# Single replacements in a minibinder against 3-hydroxyacyl-CoA dehydrogenase

The target was 3-hydroxyacyl-CoA dehydrogenase from Microbacteriaceae.

Target sequence, possibly a single domain: MPRPVGADGSAPGPPPLPDPAETAQALALCVAEILTGARDVDSIARWITDDVQRHLHQRAAAAARARSASPHRNRRPSIRVGSVVVSRPRDGVAEASVVVHTRSHARAVAIRLEERAGRWRATAIGML

Starting binder sequence: SSAGKTAPLLVMVIAALSDEAEQDPFGIKPERVAANIFQKMSKKDQAYLKKALAAVGVDPKKVTAENIYDTLQSLSKKDKRKFAALMYKRIEAN

All structures, and all effects at the binding interface, were predicted by computation rather than measured.

1. A21V, in a binder loop, was predicted to weaken binding relative to the starting sequence, which served as the working design. Ala21 had grazed target Met127, whereas valine made no consistent contact with the target. A β-branched side chain may have suited the loop poorly, and alanine was retained.

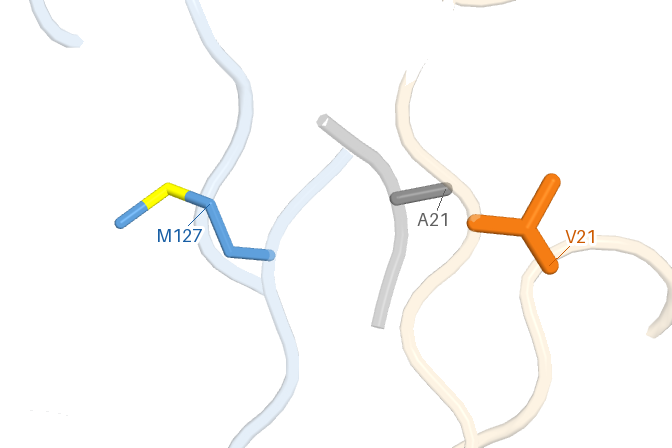
The A21V replacement, with the old side chain in gray, the new one in orange and target Met127 in blue. In every panel, a dashed line is a polar contact in that particular model; only those that persist from model to model count as bonds in the text.

2. The loop replacement G27W was predicted to be neutral. Gly27 had only brushed target His55 and Ile125. The indole lay against both, as well as Leu56 and Arg59 in the target helix and Gly126 in the strand. This broader contact brought no net advantage, so the working design was unchanged.

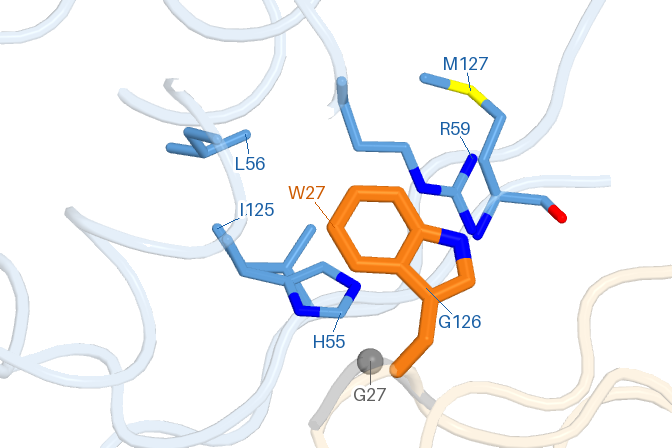
G27W with target His55, Leu56, Arg59, Ile125, Gly126 and Met127.

3. A21M was predicted to impair binding and was set aside. Like valine, methionine lost the marginal contact with target Met127 and found no stable partner. Because both a branched and a flexible side chain fared worse than alanine, added bulk was a likelier cause than branching alone.

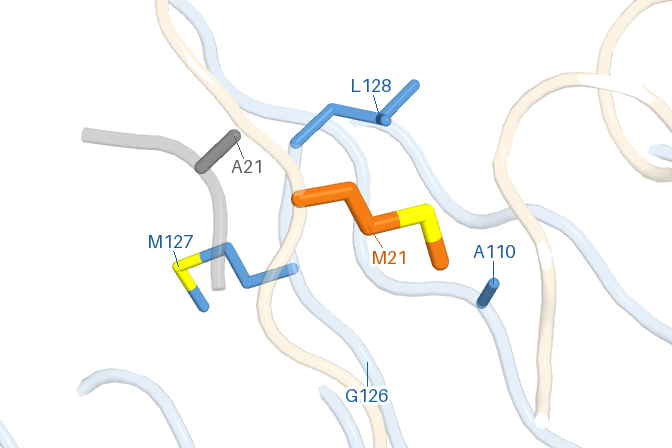
A21M with target Ala110, Gly126, Met127 and Leu128.

4. L10E, in the binder's first helix, was predicted to strengthen binding. Leu10 had rested against target Val99, whereas glutamate formed a hydrogen bond with Ser83 on a target strand. Pairing a carboxylate with the serine hydroxyl may have been worth more than the leucine's nonpolar contact. Although binder Ile37 also lost its contact with target Val85, this variant became the working design.

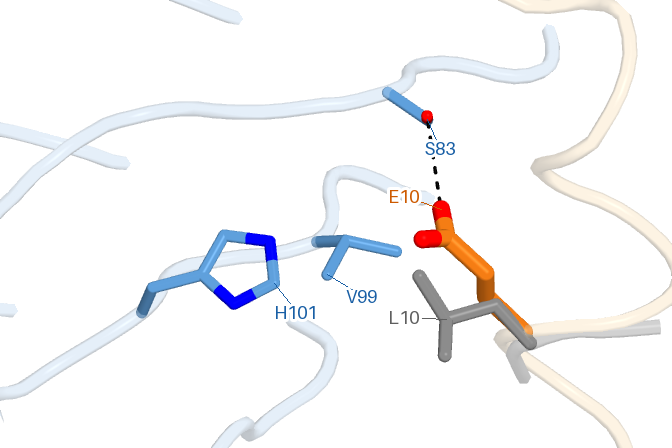
L10E with target Ser83, Val99 and His101.

5. P30Y, in the binder's second helix, was predicted to destabilize the complex. Pro30 had made only slight contact with target Leu128. Tyrosine settled against that leucine and hydrogen-bonded to the backbone of target Met127, while binder Glu10 gained a hydrogen bond to target His101. These gains did not explain the outcome, though proline's rigidity may have helped to shape this part of the binder. Pro30 was kept.

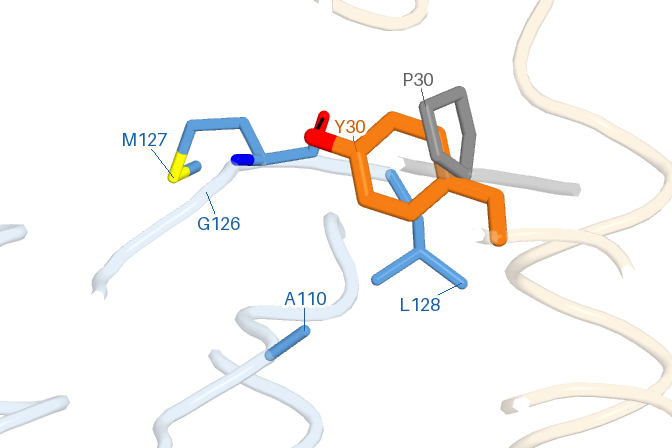
P30Y with target Ala110, Gly126, Met127 and Leu128.

6. In the first helix, A7E was predicted to be deleterious. Glutamate lay against target Ser83 and Val84 as alanine had, but gained no hydrogen bond or salt bridge. Placing a larger, charged group so close to the target strand probably carried a cost, and the variant was not adopted.

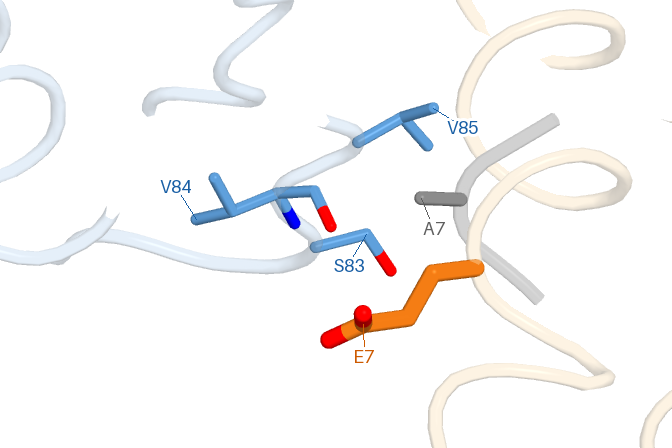
A7E with target Ser83, Val84 and Val85.

7. V33L, in the second helix, was predicted to leave binding essentially unchanged. Both side chains made only glancing contact with target Ser97, Ala110 and Leu128, suggesting room for either aliphatic residue. New contacts elsewhere, including binder Val11 with target Val85, gave no overall benefit. The working design kept Val33.

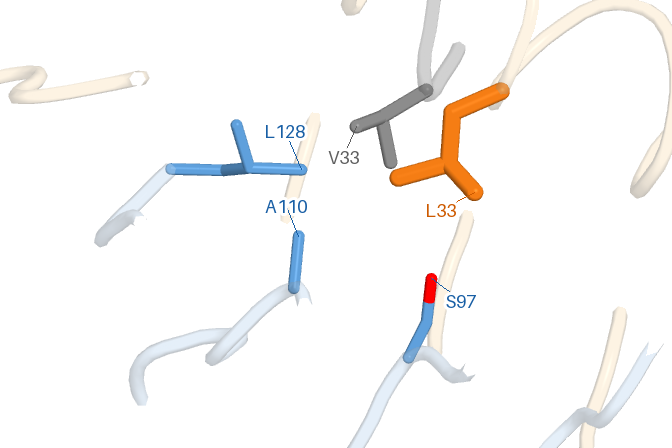
V33L with target Ser97, Ala110 and Leu128.

8. I14D, in the first helix, was predicted to weaken binding greatly. Ile14 had covered a largely nonpolar patch formed by target Val99, Ala106, Arg107 and Ala108. Aspartate instead made a salt bridge with Arg107, and the binder shifted, so that its Ala7 and Glu10 lost their contacts with target Ser83 and its Pro8 left target Val85. The charge pair apparently could not make up for the lost hydrophobic anchor, and Ile14 was retained.

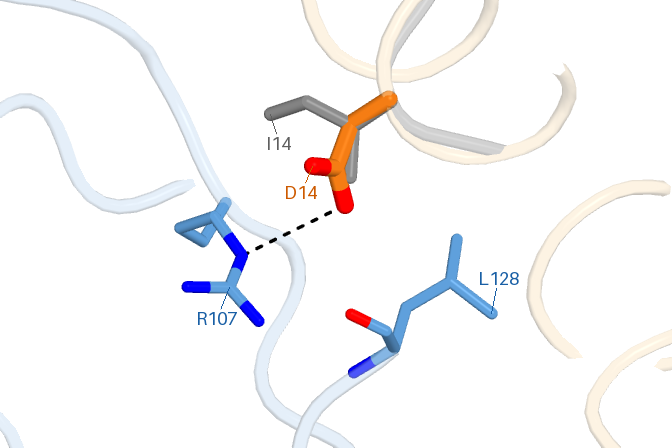
I14D with target Arg107 and Leu128, the old binder superimposed on the new pose.

9. A7L was predicted to be strongly deleterious and was not carried forward. Alanine's close fit against target Ser83 and Val84 gave way to a backbone hydrogen bond with Ser83. Taken together with A7E, this suggested that the helix approached the target strand too closely to accept a larger side chain, whether charged or hydrophobic.

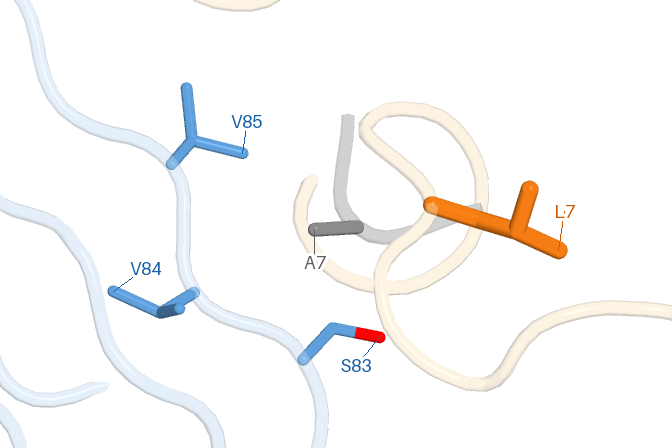
A7L with target Ser83, Val84 and Val85.

10. The second-helix replacement I37H was predicted to destabilize the complex markedly. Ile37 had only skimmed target Ser97, whereas histidine hydrogen-bonded to it and leaned against target Val85. The cost of fitting a polar ring beside the nonpolar valine may have exceeded the value of that bond. The working design was unchanged.

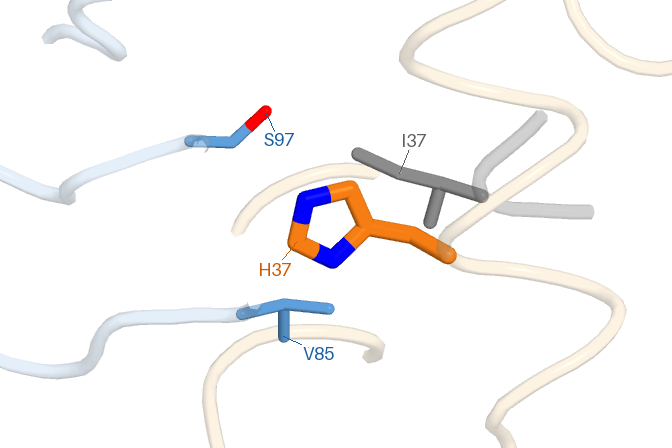
I37H with target Val85 and Ser97.

11. A neutral effect was predicted for G27F. Glycine had no persistent target contact in the working design, while the phenyl ring reached target His55. As with tryptophan, the added aromatic contact may have been offset by the loss of glycine's backbone freedom in the loop. Gly27 stayed in place.

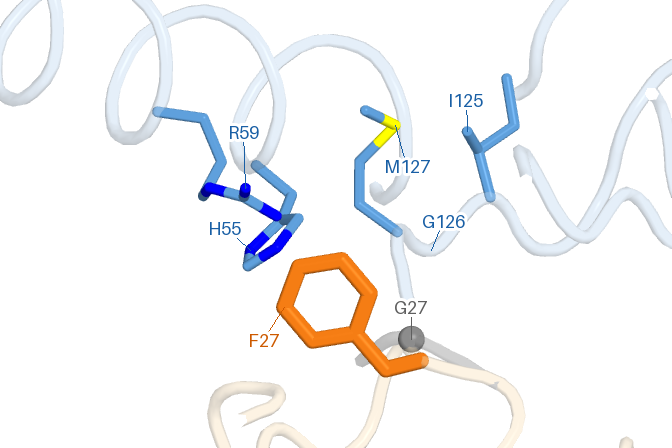
G27F with target His55, Arg59, Ile125, Gly126 and Met127.

12. S2N, near the binder's N terminus, was predicted to be neutral. Neither serine nor asparagine engaged the target consistently, so an exchange of small polar side chains presumably had little to alter. Binder Pro30 gained a contact with target Leu128, but the replacement was not kept.

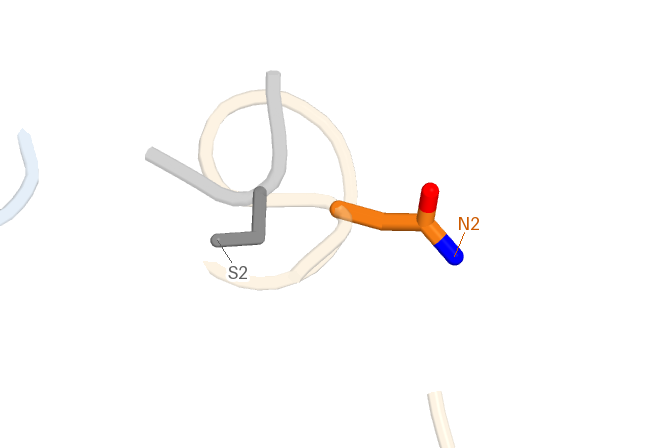
S2N, with no target residue near enough to be drawn.

13. I14M was predicted to impair binding severely. Methionine preserved the contacts with target Ala106, Arg107 and Ala108 but lost the one with Val99, and a new hydrogen bond between binder Asn36 and target Glu95 did not compensate. Hydrophobicity alone thus seemed insufficient, and the patch probably favored the compact, branched shape of isoleucine, which was retained.

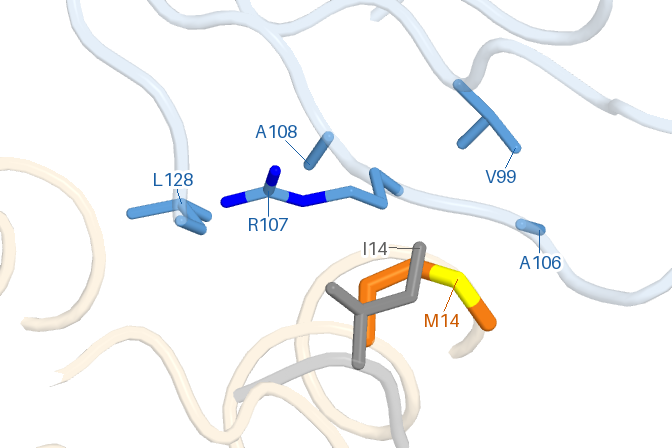
I14M with target Val99, Ala106, Arg107, Ala108 and Leu128.

14. I14W was predicted to be highly deleterious and was set aside. The variant could not be placed reliably on the target, so no contacts could be assigned to the tryptophan. The indole may have been too large for the space that isoleucine had filled against target Val99, Ala106, Arg107 and Ala108.

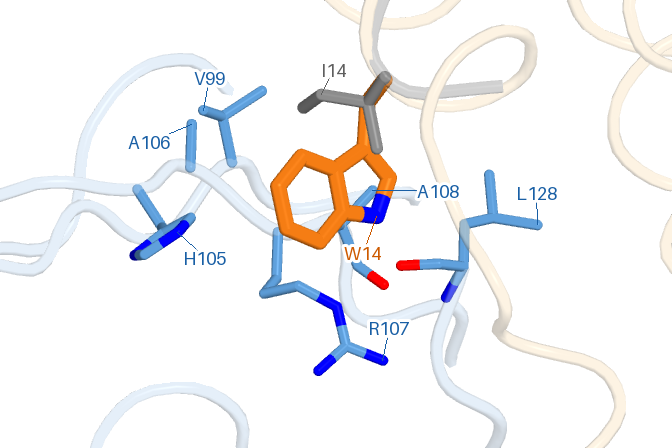
I14W superimposed on the earlier design's pose, with target Val99, His105, Ala106, Arg107, Ala108 and Leu128.

15. I37V was predicted to improve binding. Where isoleucine had lightly contacted target Ser97, valine sat against target Val85. Binder Gln23 and Pro30 also came to rest against target Leu128, and binder Arg32 against target Glu95. A smaller aliphatic residue may have let the second helix seat more closely, consistent with the poor result for the bulkier histidine. The replacement joined L10E in the working design.

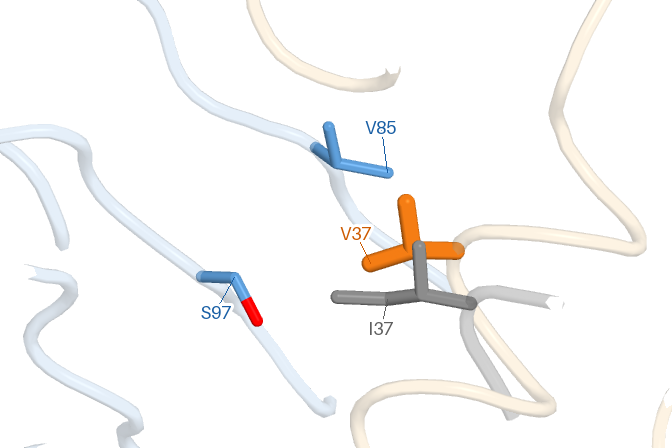
I37V with target Val85 and Ser97.

16. D24Q, in the binder's short strand, was predicted to have little effect on binding. Asp24 had formed a hydrogen bond with target His55 and a salt bridge with target Arg59. Glutamine lost both, but lay against target Arg59 and Met127 and preserved the main-chain hydrogen bond with Met127. Backbone pairing therefore appeared to matter more here than charge. The working design kept Asp24.

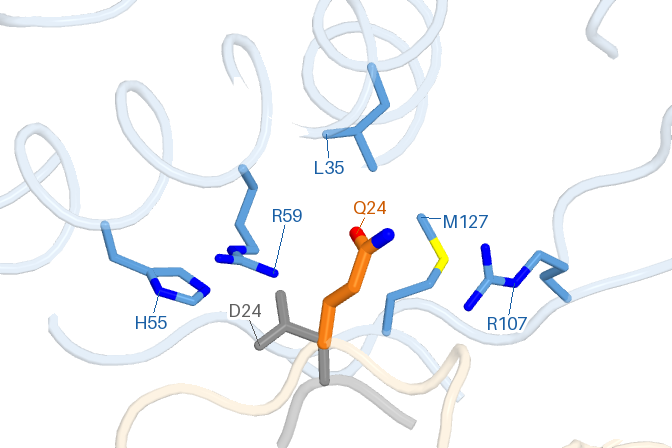
D24Q with target Leu35, His55, Arg59, Arg107 and Met127.

17. Q39E, in the second helix, was predicted to be neutral and was not adopted. Neither glutamine nor glutamate had a lasting contact with the target. The added negative charge was probably too far from any target partner to matter.

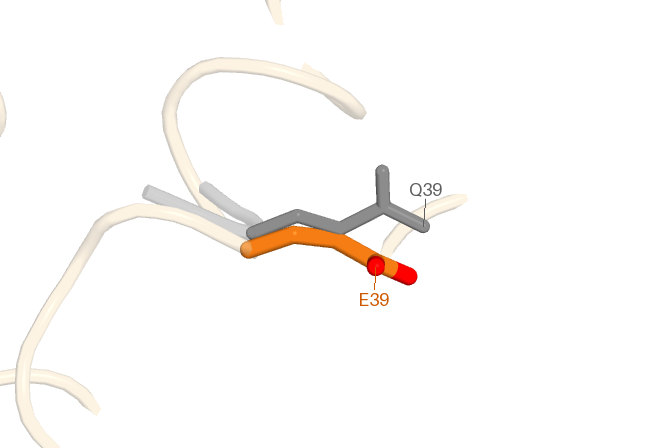
Q39E, with no target residue near enough to be drawn.

18. P25F, in the binder strand, was predicted to stabilize the complex. Pro25 had only grazed target Ile125, Gly126 and Met127, whereas phenylalanine lay along Gly126, Met127 and Leu128. Binder Phe26 gained a main-chain hydrogen bond with target Ile125, and the backbone of binder Gly27 bonded to target Arg112. Binder Ile28 exchanged target Ala110 for Glu95, and binder Pro30 left target Leu128. The ring probably covered the surface left open by the target glycine, while removing proline may have allowed more regular strand pairing. This variant became the working design.

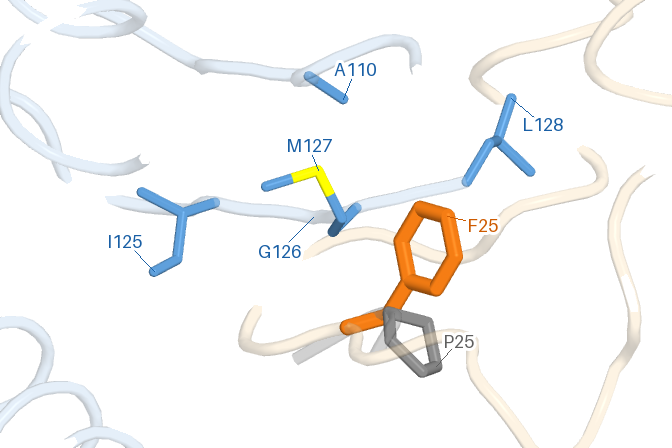
P25F with target Ala110, Ile125, Gly126, Met127 and Leu128.

The best design overall combined L10E, P25F and I37V. It was predicted to bind far better than the starting sequence, and its interface was modelled with confidence.

Final binder sequence: SSAGKTAPLEVMVIAALSDEAEQDFFGIKPERVAANVFQKMSKKDQAYLKKALAAVGVDPKKVTAENIYDTLQSLSKKDKRKFAALMYKRIEAN

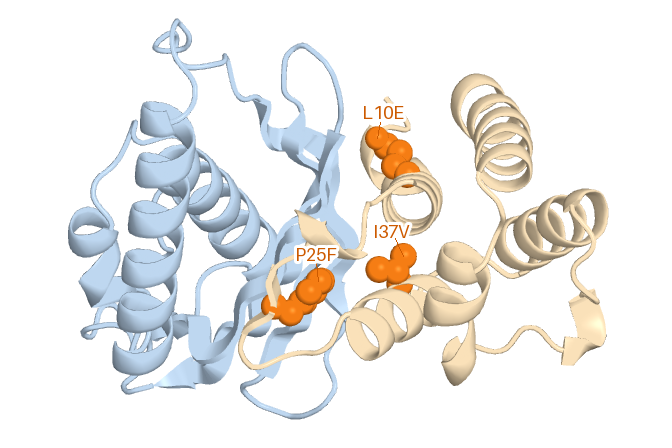
The final complex, with the target in pale blue, the binder in pale orange and the side chains that differ from the start as orange spheres.

Against this target, the predictions favored a binder that laid two helices across the target's strands and paired a short strand with the segment from Ile125 to Met127. In the first helix, they favored isoleucine at position 14 to cover target Val99 and Ala106 to Ala108, a small alanine at position 7 against target Ser83 and Val84, and a glutamate at position 10 to accept a hydrogen bond from Ser83. In the second helix, a compact valine was preferred at position 37, facing target Val85, while position 33 accepted valine or leucine. Binder Arg32 and Asn36 supplied polar contacts to target Glu95, although neither was varied.

Along the binder strand, the predictions favored phenylalanine over proline at position 25, flanked by main-chain hydrogen bonds from positions 24 and 26, whose side chains met the target helix around His55. Position 24 tolerated aspartate or glutamine, and aromatic rings at position 27 offered no advantage over glycine.

The predictions disfavored larger residues at binder positions 7 and 21, tyrosine at position 30, histidine at position 37, and charged, flexible or oversized substitutes for Ile14. Several of these variants gained a hydrogen bond or salt bridge and were still predicted to bind less well, suggesting that a new polar contact helped only where the side chain also fitted its site.